A tryptophan set in a loop, with aromatic, methionine and acidic side chains around it, was the most distinctive residue of the site examined here. The target was a bacterial YubB ferredoxin-like domain-containing protein, and the designs were variants of a helical minibinder of 72 residues. All structures and binding outcomes were computed rather than measured.

Target sequence: MPNWCLNKLTVEHSDPAMVDRFEQTYNAGKTCNEFIPMPEHIGDEWFDWCVDNWGTKWDIGADIGTDKEERYGLKATRVGNQISCSFDSAWSPPIGLYEKLVELGYNVKASYFEPGMAFCGIYDNGFDNYIEYTNKDMIPVALWNEFDMEHFFSDDEIEA

Starting binder sequence: GPSPAEWDRFNEALYVALPHRVRLGRRRGETPAEIQARSRRMFYKVLRELLPSVRISDQAIDDYIDAFIDRH

The predicted pose of the binder on its target:
Amino acid sequence: MPNWCLNKLTVEHSDPAMVDRFEQTYNAGKTCNEFIPMPEHIGDEWFDWCVDNWGTKWDIGADIGTDKEERYGLKATRVGNQISCSFDSAWSPPIGLYEKLVELGYNVKASYFEPGMAFCGIYDNGFDNYIEYTNKDMIPVALWNEFDMEHFFSDDEIEA
Amino acid sequence: GPSPAEWDRFNEALYVALPHRVRLGRRRGETPAEIQARSRRMFYKVLRELLPSVRISDQAIDDYIDAFIDRH
């Protein structure tokens, strides 16, 4: 089982068809594969390929089933031309997907947090503000609040 | 020694962590030497956290990282 990287993503596009495309594929759990298709004959190279091209081990999106362990992608929330979603990714954020989306004209803003290896960041239209933290004071308040990070720190770490 | 599951977690964690570091370095305009140094730090972090009893030679670490840098 990987460490789960927590993600919050907002995408926006001026073309309603591109908003539809993202929403439909996200809700089907096939987002990375829609925008960066895995070759059919990849075989045993699939893991290396996914990491190299998507930036993470597995595809992301709404979980098709009910995740009894509550680690699941809920359906995306759409307001106008903007889609917001939260998902978990294996080990790392899907930066490769975000780069492709920006290339296709999406405005992309995402926050990510991996508590196991103690890193977090904000991706904003090609700018990745990556932080390897050693204590809570290194973490921007906005990220701290967005992920309720207090729950991932001990009482001693909070009061230090 | 580490269990097969612990080795599997280490190998997977390491393989995913390095491409992110390489991409980050390139977007920031880092030199290959700067990218390698950042990646070495992450390698040791993953090793210390997941396989604290295992030692890996500096050359093996550098060879592994150079392969990722060459791919990205």

Each trial mutated the best design so far and was compared with it. The starting binder could not be placed reliably on the target, so its contacts were unknown.

The first trial made H20E in helix 1 of the binder. Grafting it onto the starting design loosened the predicted grip. The variant had no dependable pose either, leaving no contacts to explain the loss.

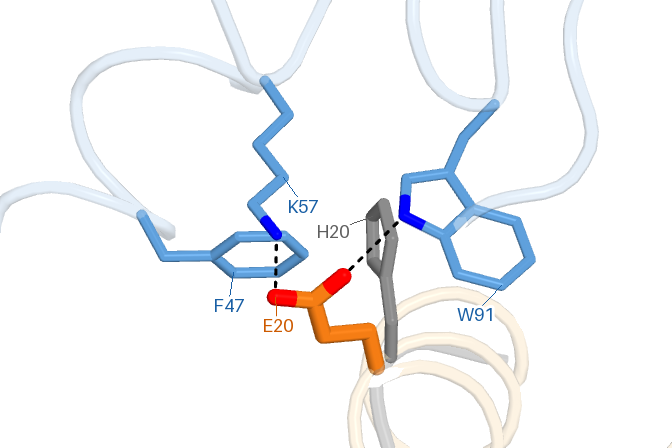
H20E near target F47, K57 and W91, with the old binder laid onto the new pose, the old side chain gray, the new one orange and target residues blue. These views use one predicted model apiece and draw its polar contacts as dashes; the text follows the consensus of the predictions, so the two can differ.

The second trial enlarged a helix 2 side chain with L50W. Once it was introduced, the modelled interaction weakened. The binder's placement remained uncertain.

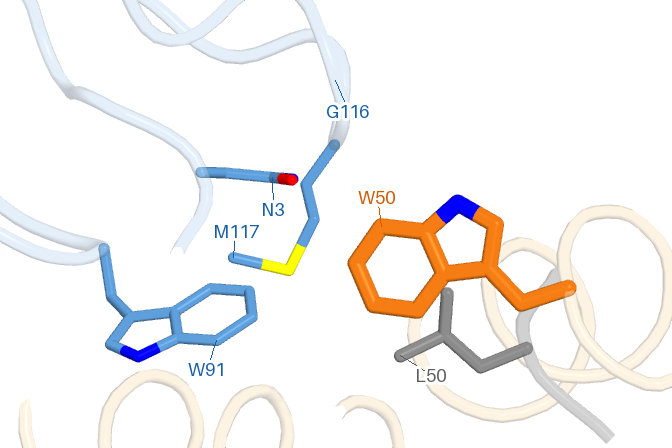
L50W with target N3, W91, G116 and M117.

The third trial combined R9M/V16H/R23K in helix 1. This variant gave a loss in predicted affinity. It had no settled pose, and no single mutation could be blamed.

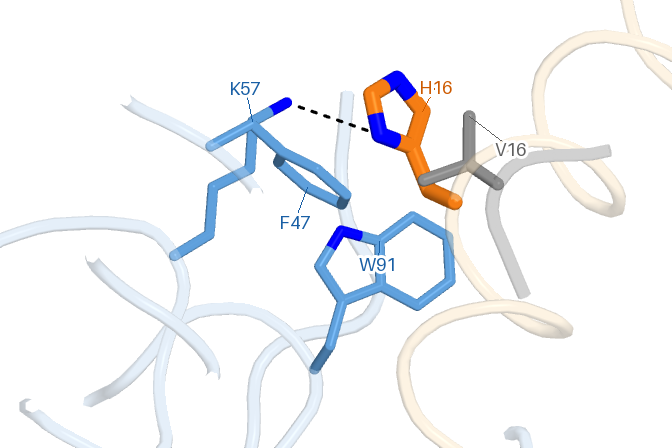
V16H near target F47, K57 and W91, with the old binder laid onto the new pose.

The fourth trial, R28N, removed a positive charge from helix 1. For predicted binding, it was detrimental. Again the complex was too uncertain to suggest why.

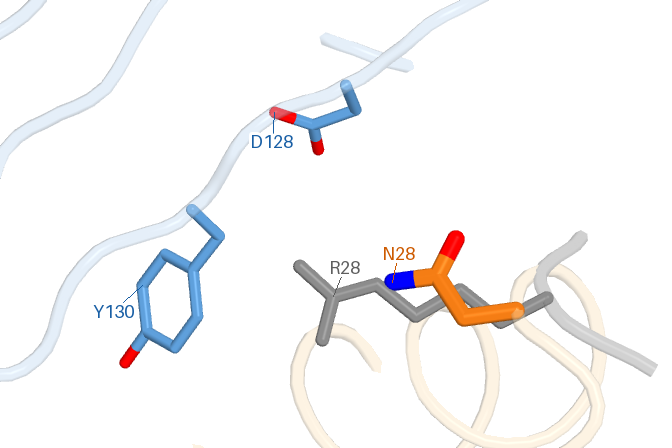
R28N with target D128 and Y130.

The fifth trial, E12V, exchanged a helix 1 acid for a small hydrophobic residue. The change loosened the computed grip, and the pose stayed unresolved.

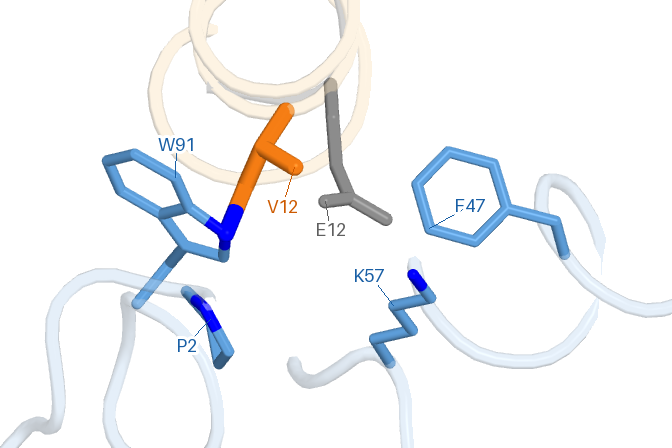
E12V with target P2, F47, K57 and W91.

The sixth trial made R21L, also in helix 1. With leucine in place, the predicted interaction strengthened greatly, and the mutation was carried forward. The binder now took a well-defined pose, with its L21 against target Y130. A compact nonpolar side chain probably suited this aromatic surface better than arginine, whose charge is costly to bury.

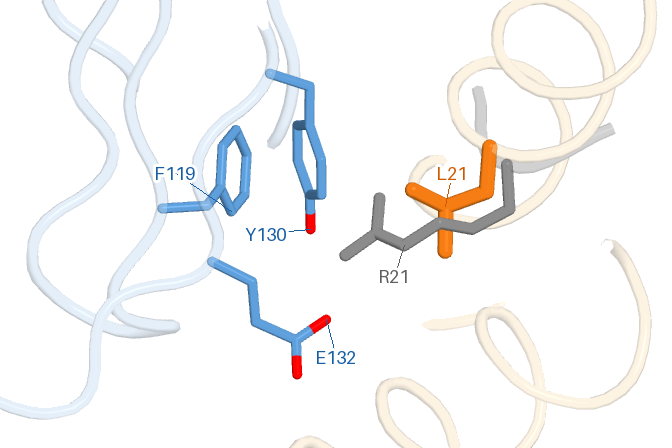
R21L with target F119, Y130 and E132.

The seventh trial, R9D, replaced a helix 1 arginine that hydrogen-bonded to the target's M1 backbone and N3 and lay against its W91. The variant showed a large loss in predicted affinity. Aspartate kept only the bond to M1, although binder K45 gained contact with target E132. The shorter side chain apparently could not span all of arginine's partners.

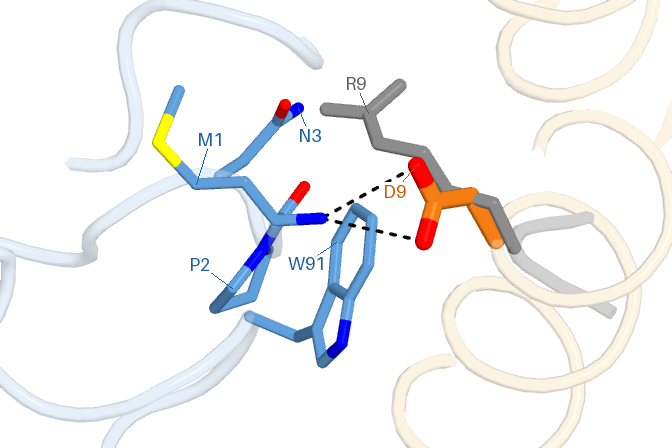
R9D with target M1, P2, N3 and W91.

The eighth trial made H20Y/E49V/I65V, one mutation in each helix. Binder H20 had touched target P93, I95, Y112 and Y130 and hydrogen-bonded to D128; binder E49 had rested on target M117, while I65 had no lasting contact. As far as predicted binding went, the combination was beneficial, and all three were kept.

The new tyrosine hydrogen-bonded to both Y112 and D128 of the target while still meeting P93, I95 and Y130, and the valine at position 49 stayed on M117. Binder Y15, P19 and R23 lost contact with target D48, V51 and I95, respectively. The added hydrogen bond or a less polar neighbour for methionine may have outweighed those losses, but no mutation was tested alone.

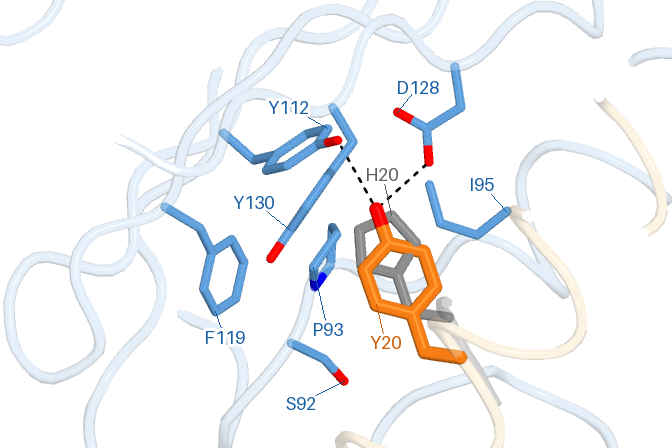
H20Y with target P93, I95, Y112, D128 and Y130.

The ninth trial made R9M/Y20M/K45Y. Binder R9 had engaged target M1, N3 and W91, binder Y20 had bonded to target Y112 and D128, and K45 in helix 2 had lain along target M117, hydrogen-bonding to its backbone. Adding these mutations to the best design so far greatly loosened its predicted grip. No reliable pose remained, perhaps because three hydrogen-bonding side chains had been replaced together.

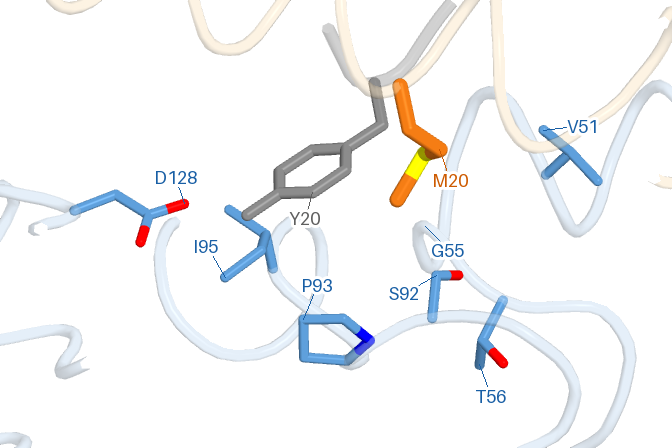
Y20M near target S92, P93, I95 and D128, with the variant laid onto the earlier design's pose.

The tenth trial repeated E12V in the new background, where the glutamate touched target F47, K57 and W91, forming a salt bridge with the lysine and a hydrogen bond with the tryptophan. Once valine was introduced, the modelled interaction weakened sharply. It touched the same residues but made neither polar bond, while binder P19 regained target V51. The value of this position therefore seemed to lie in its carboxylate.

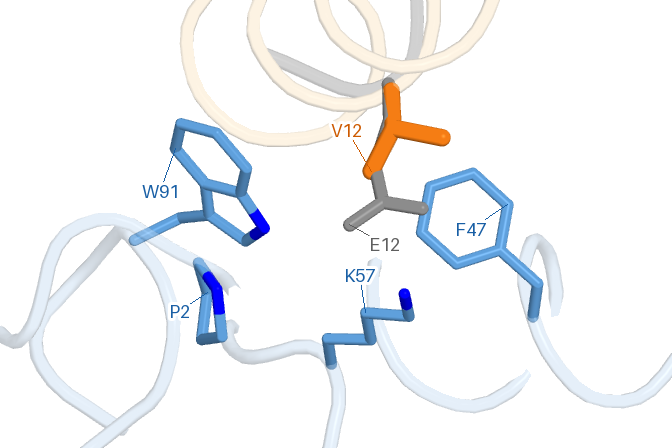
E12V beside target P2, F47, K57 and W91.

The eleventh trial, L50Y, altered a helix 2 leucine that nestled against target W91 and M117. The variant lost predicted affinity. Tyrosine kept both contacts and hydrogen-bonded to target N3, and binder P19 reached target V51, but binder R9 and R41 no longer packed against target W91 and E132, respectively. A bulky ring here may have disturbed the surrounding fit, which would also agree with L50W.

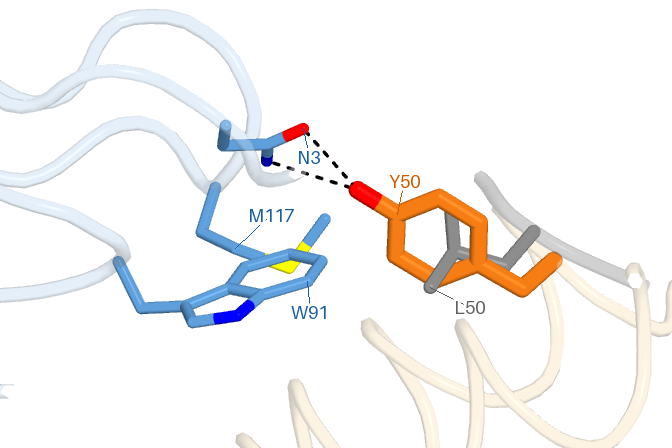
L50Y with target N3, W91 and M117.

The twelfth trial made A13T/L24M/K45G. In helix 1, A13 had touched target W91 and L24 had covered target D128 and Y130, while binder K45 had held target M117. For computed binding, the set was highly detrimental, and the pose became uncertain. Crowding by threonine, methionine's flexibility or glycine's poor helix formation could each have contributed.

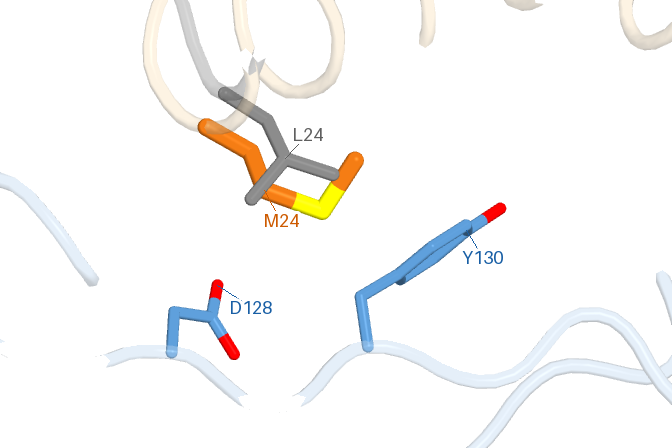
L24M with target D128 and Y130.

The thirteenth trial made R27Y/V49Q/H72N. Binder R27 in helix 1 had formed a salt bridge with target E99, binder V49 had touched target M117, and the terminal H72 had only grazed target D52. Grafting on these mutations loosened the predicted grip. The new tyrosine and glutamine hydrogen-bonded to the target backbone at G126 and G116, respectively, with glutamine still on M117, and the asparagine made no stable contact. Binder K45 also bonded to the backbone of target A118. These additions possibly failed to repay the lost salt bridge, though the effects could not be separated.

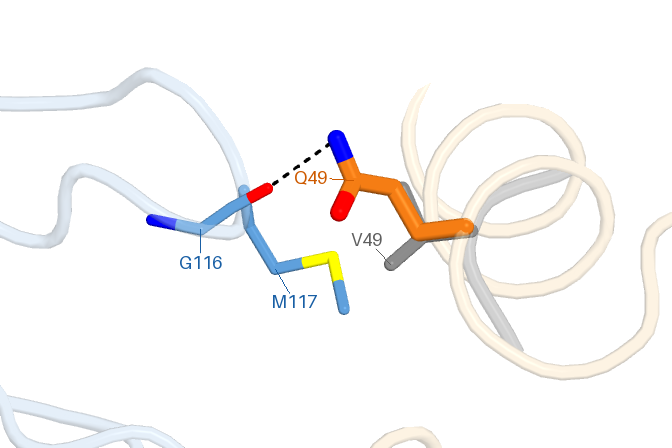
V49Q with target G116 and M117.

The fourteenth trial made L24F/M42E/V46E. The leucine had contacted target D128 and Y130, while the methionine and valine, both in helix 2, had rested on target F119 and M117, respectively. Once these were introduced, the predicted interaction weakened greatly, and the binder could no longer be placed with confidence. Setting two acids against hydrophobic residues was a plausible cause, although the larger phenylalanine may also have interfered.

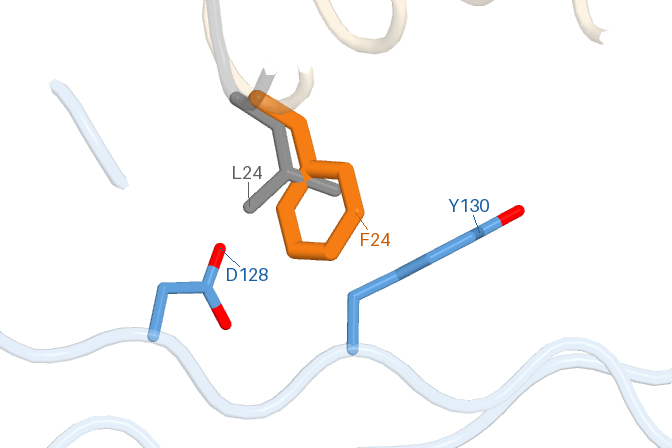
L24F with target D128 and Y130.

The fifteenth trial, K45F, changed only the lysine that lay along target M117 and bonded to its backbone. The result was a large loss in predicted affinity. Phenylalanine touched target M117 and A118 but could not make that bond. Binder P19 gained target V51, whereas binder R41, V49 and L50 lost their packing against target E132, M117 and W91, respectively. This suggested that lysine helped to seat helix 2 as a whole.

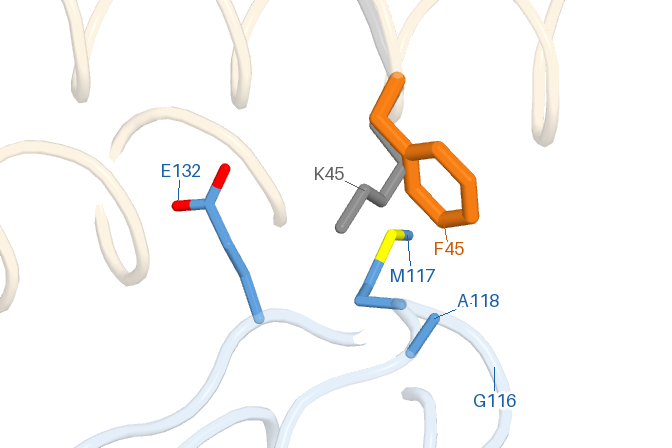
K45F with target G116, M117, A118 and E132.

The sixteenth trial, A17Q, lengthened a helix 1 residue that had no persistent contact with the target. As far as predicted binding went, it was beneficial and was retained. Glutamine lay against target W91 and hydrogen-bonded to its backbone and to target E114. Binder P19, Y20 and M42 also gained contacts with target V51, S92 and M117, respectively. The amide probably helped by reaching polar groups that alanine could not engage.

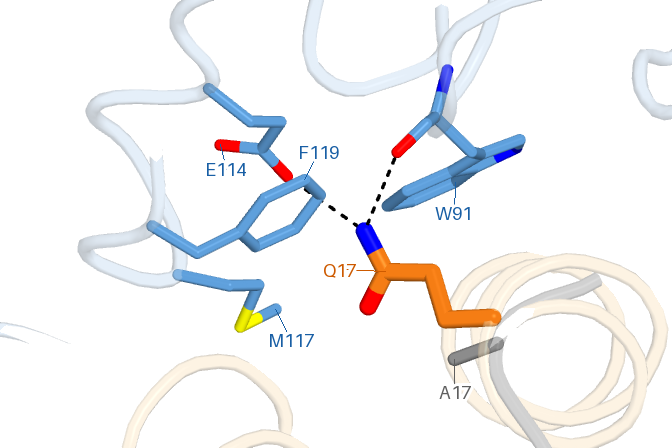
A17Q with target W91, E114, M117 and F119.

The best design overall carried A17Q/H20Y/R21L/E49V/I65V. It had a confidently modelled interface and was predicted to bind far better than the start.

Final binder sequence: GPSPAEWDRFNEALYVQLPYLVRLGRRRGETPAEIQARSRRMFYKVLRVLLPSVRISDQAIDDYVDAFIDRH

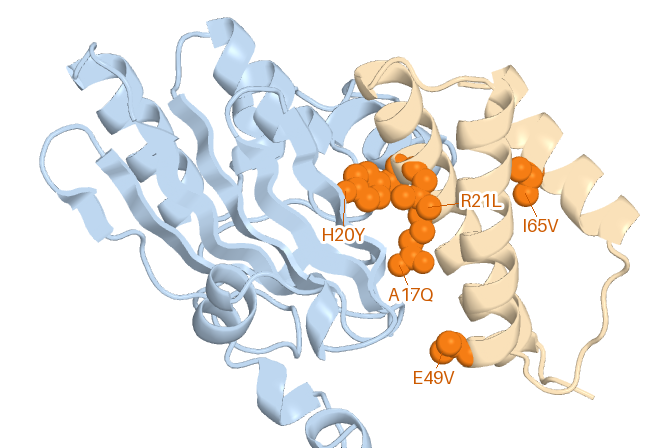
The final complex, with the target pale blue, the binder pale orange and side chains that differ from the start as orange spheres.

Taken together, the predictions favored a binder that surrounded target W91 with both packing and polar bonds, using arginine at position 9, glutamate at 12 and glutamine at 17, supported by A13, V16 and L50. Around target Y130, they favored leucine over arginine at binder position 21, alongside L24 and a tyrosine at 20 able to bond to target Y112 and D128. On helix 2, the preferred design presented nonpolar M42, V46 and V49 to the target's M117 and F119 patch, with lysine at 45 reaching the M117 backbone. Binder R23, R27, R41 and R71 supplied positive partners for the target's acidic D52, E99 and E132.

The predictions disfavored a short acid at binder position 9, loss of the carboxylate at 12, and aromatic rings at 45 or 50. Acids at 42 and 46 also looked unsuitable, although that evidence came from combined mutations. Extra hydrogen bonds were no guarantee of stronger predicted binding when they came at the expense of existing packing or a salt bridge.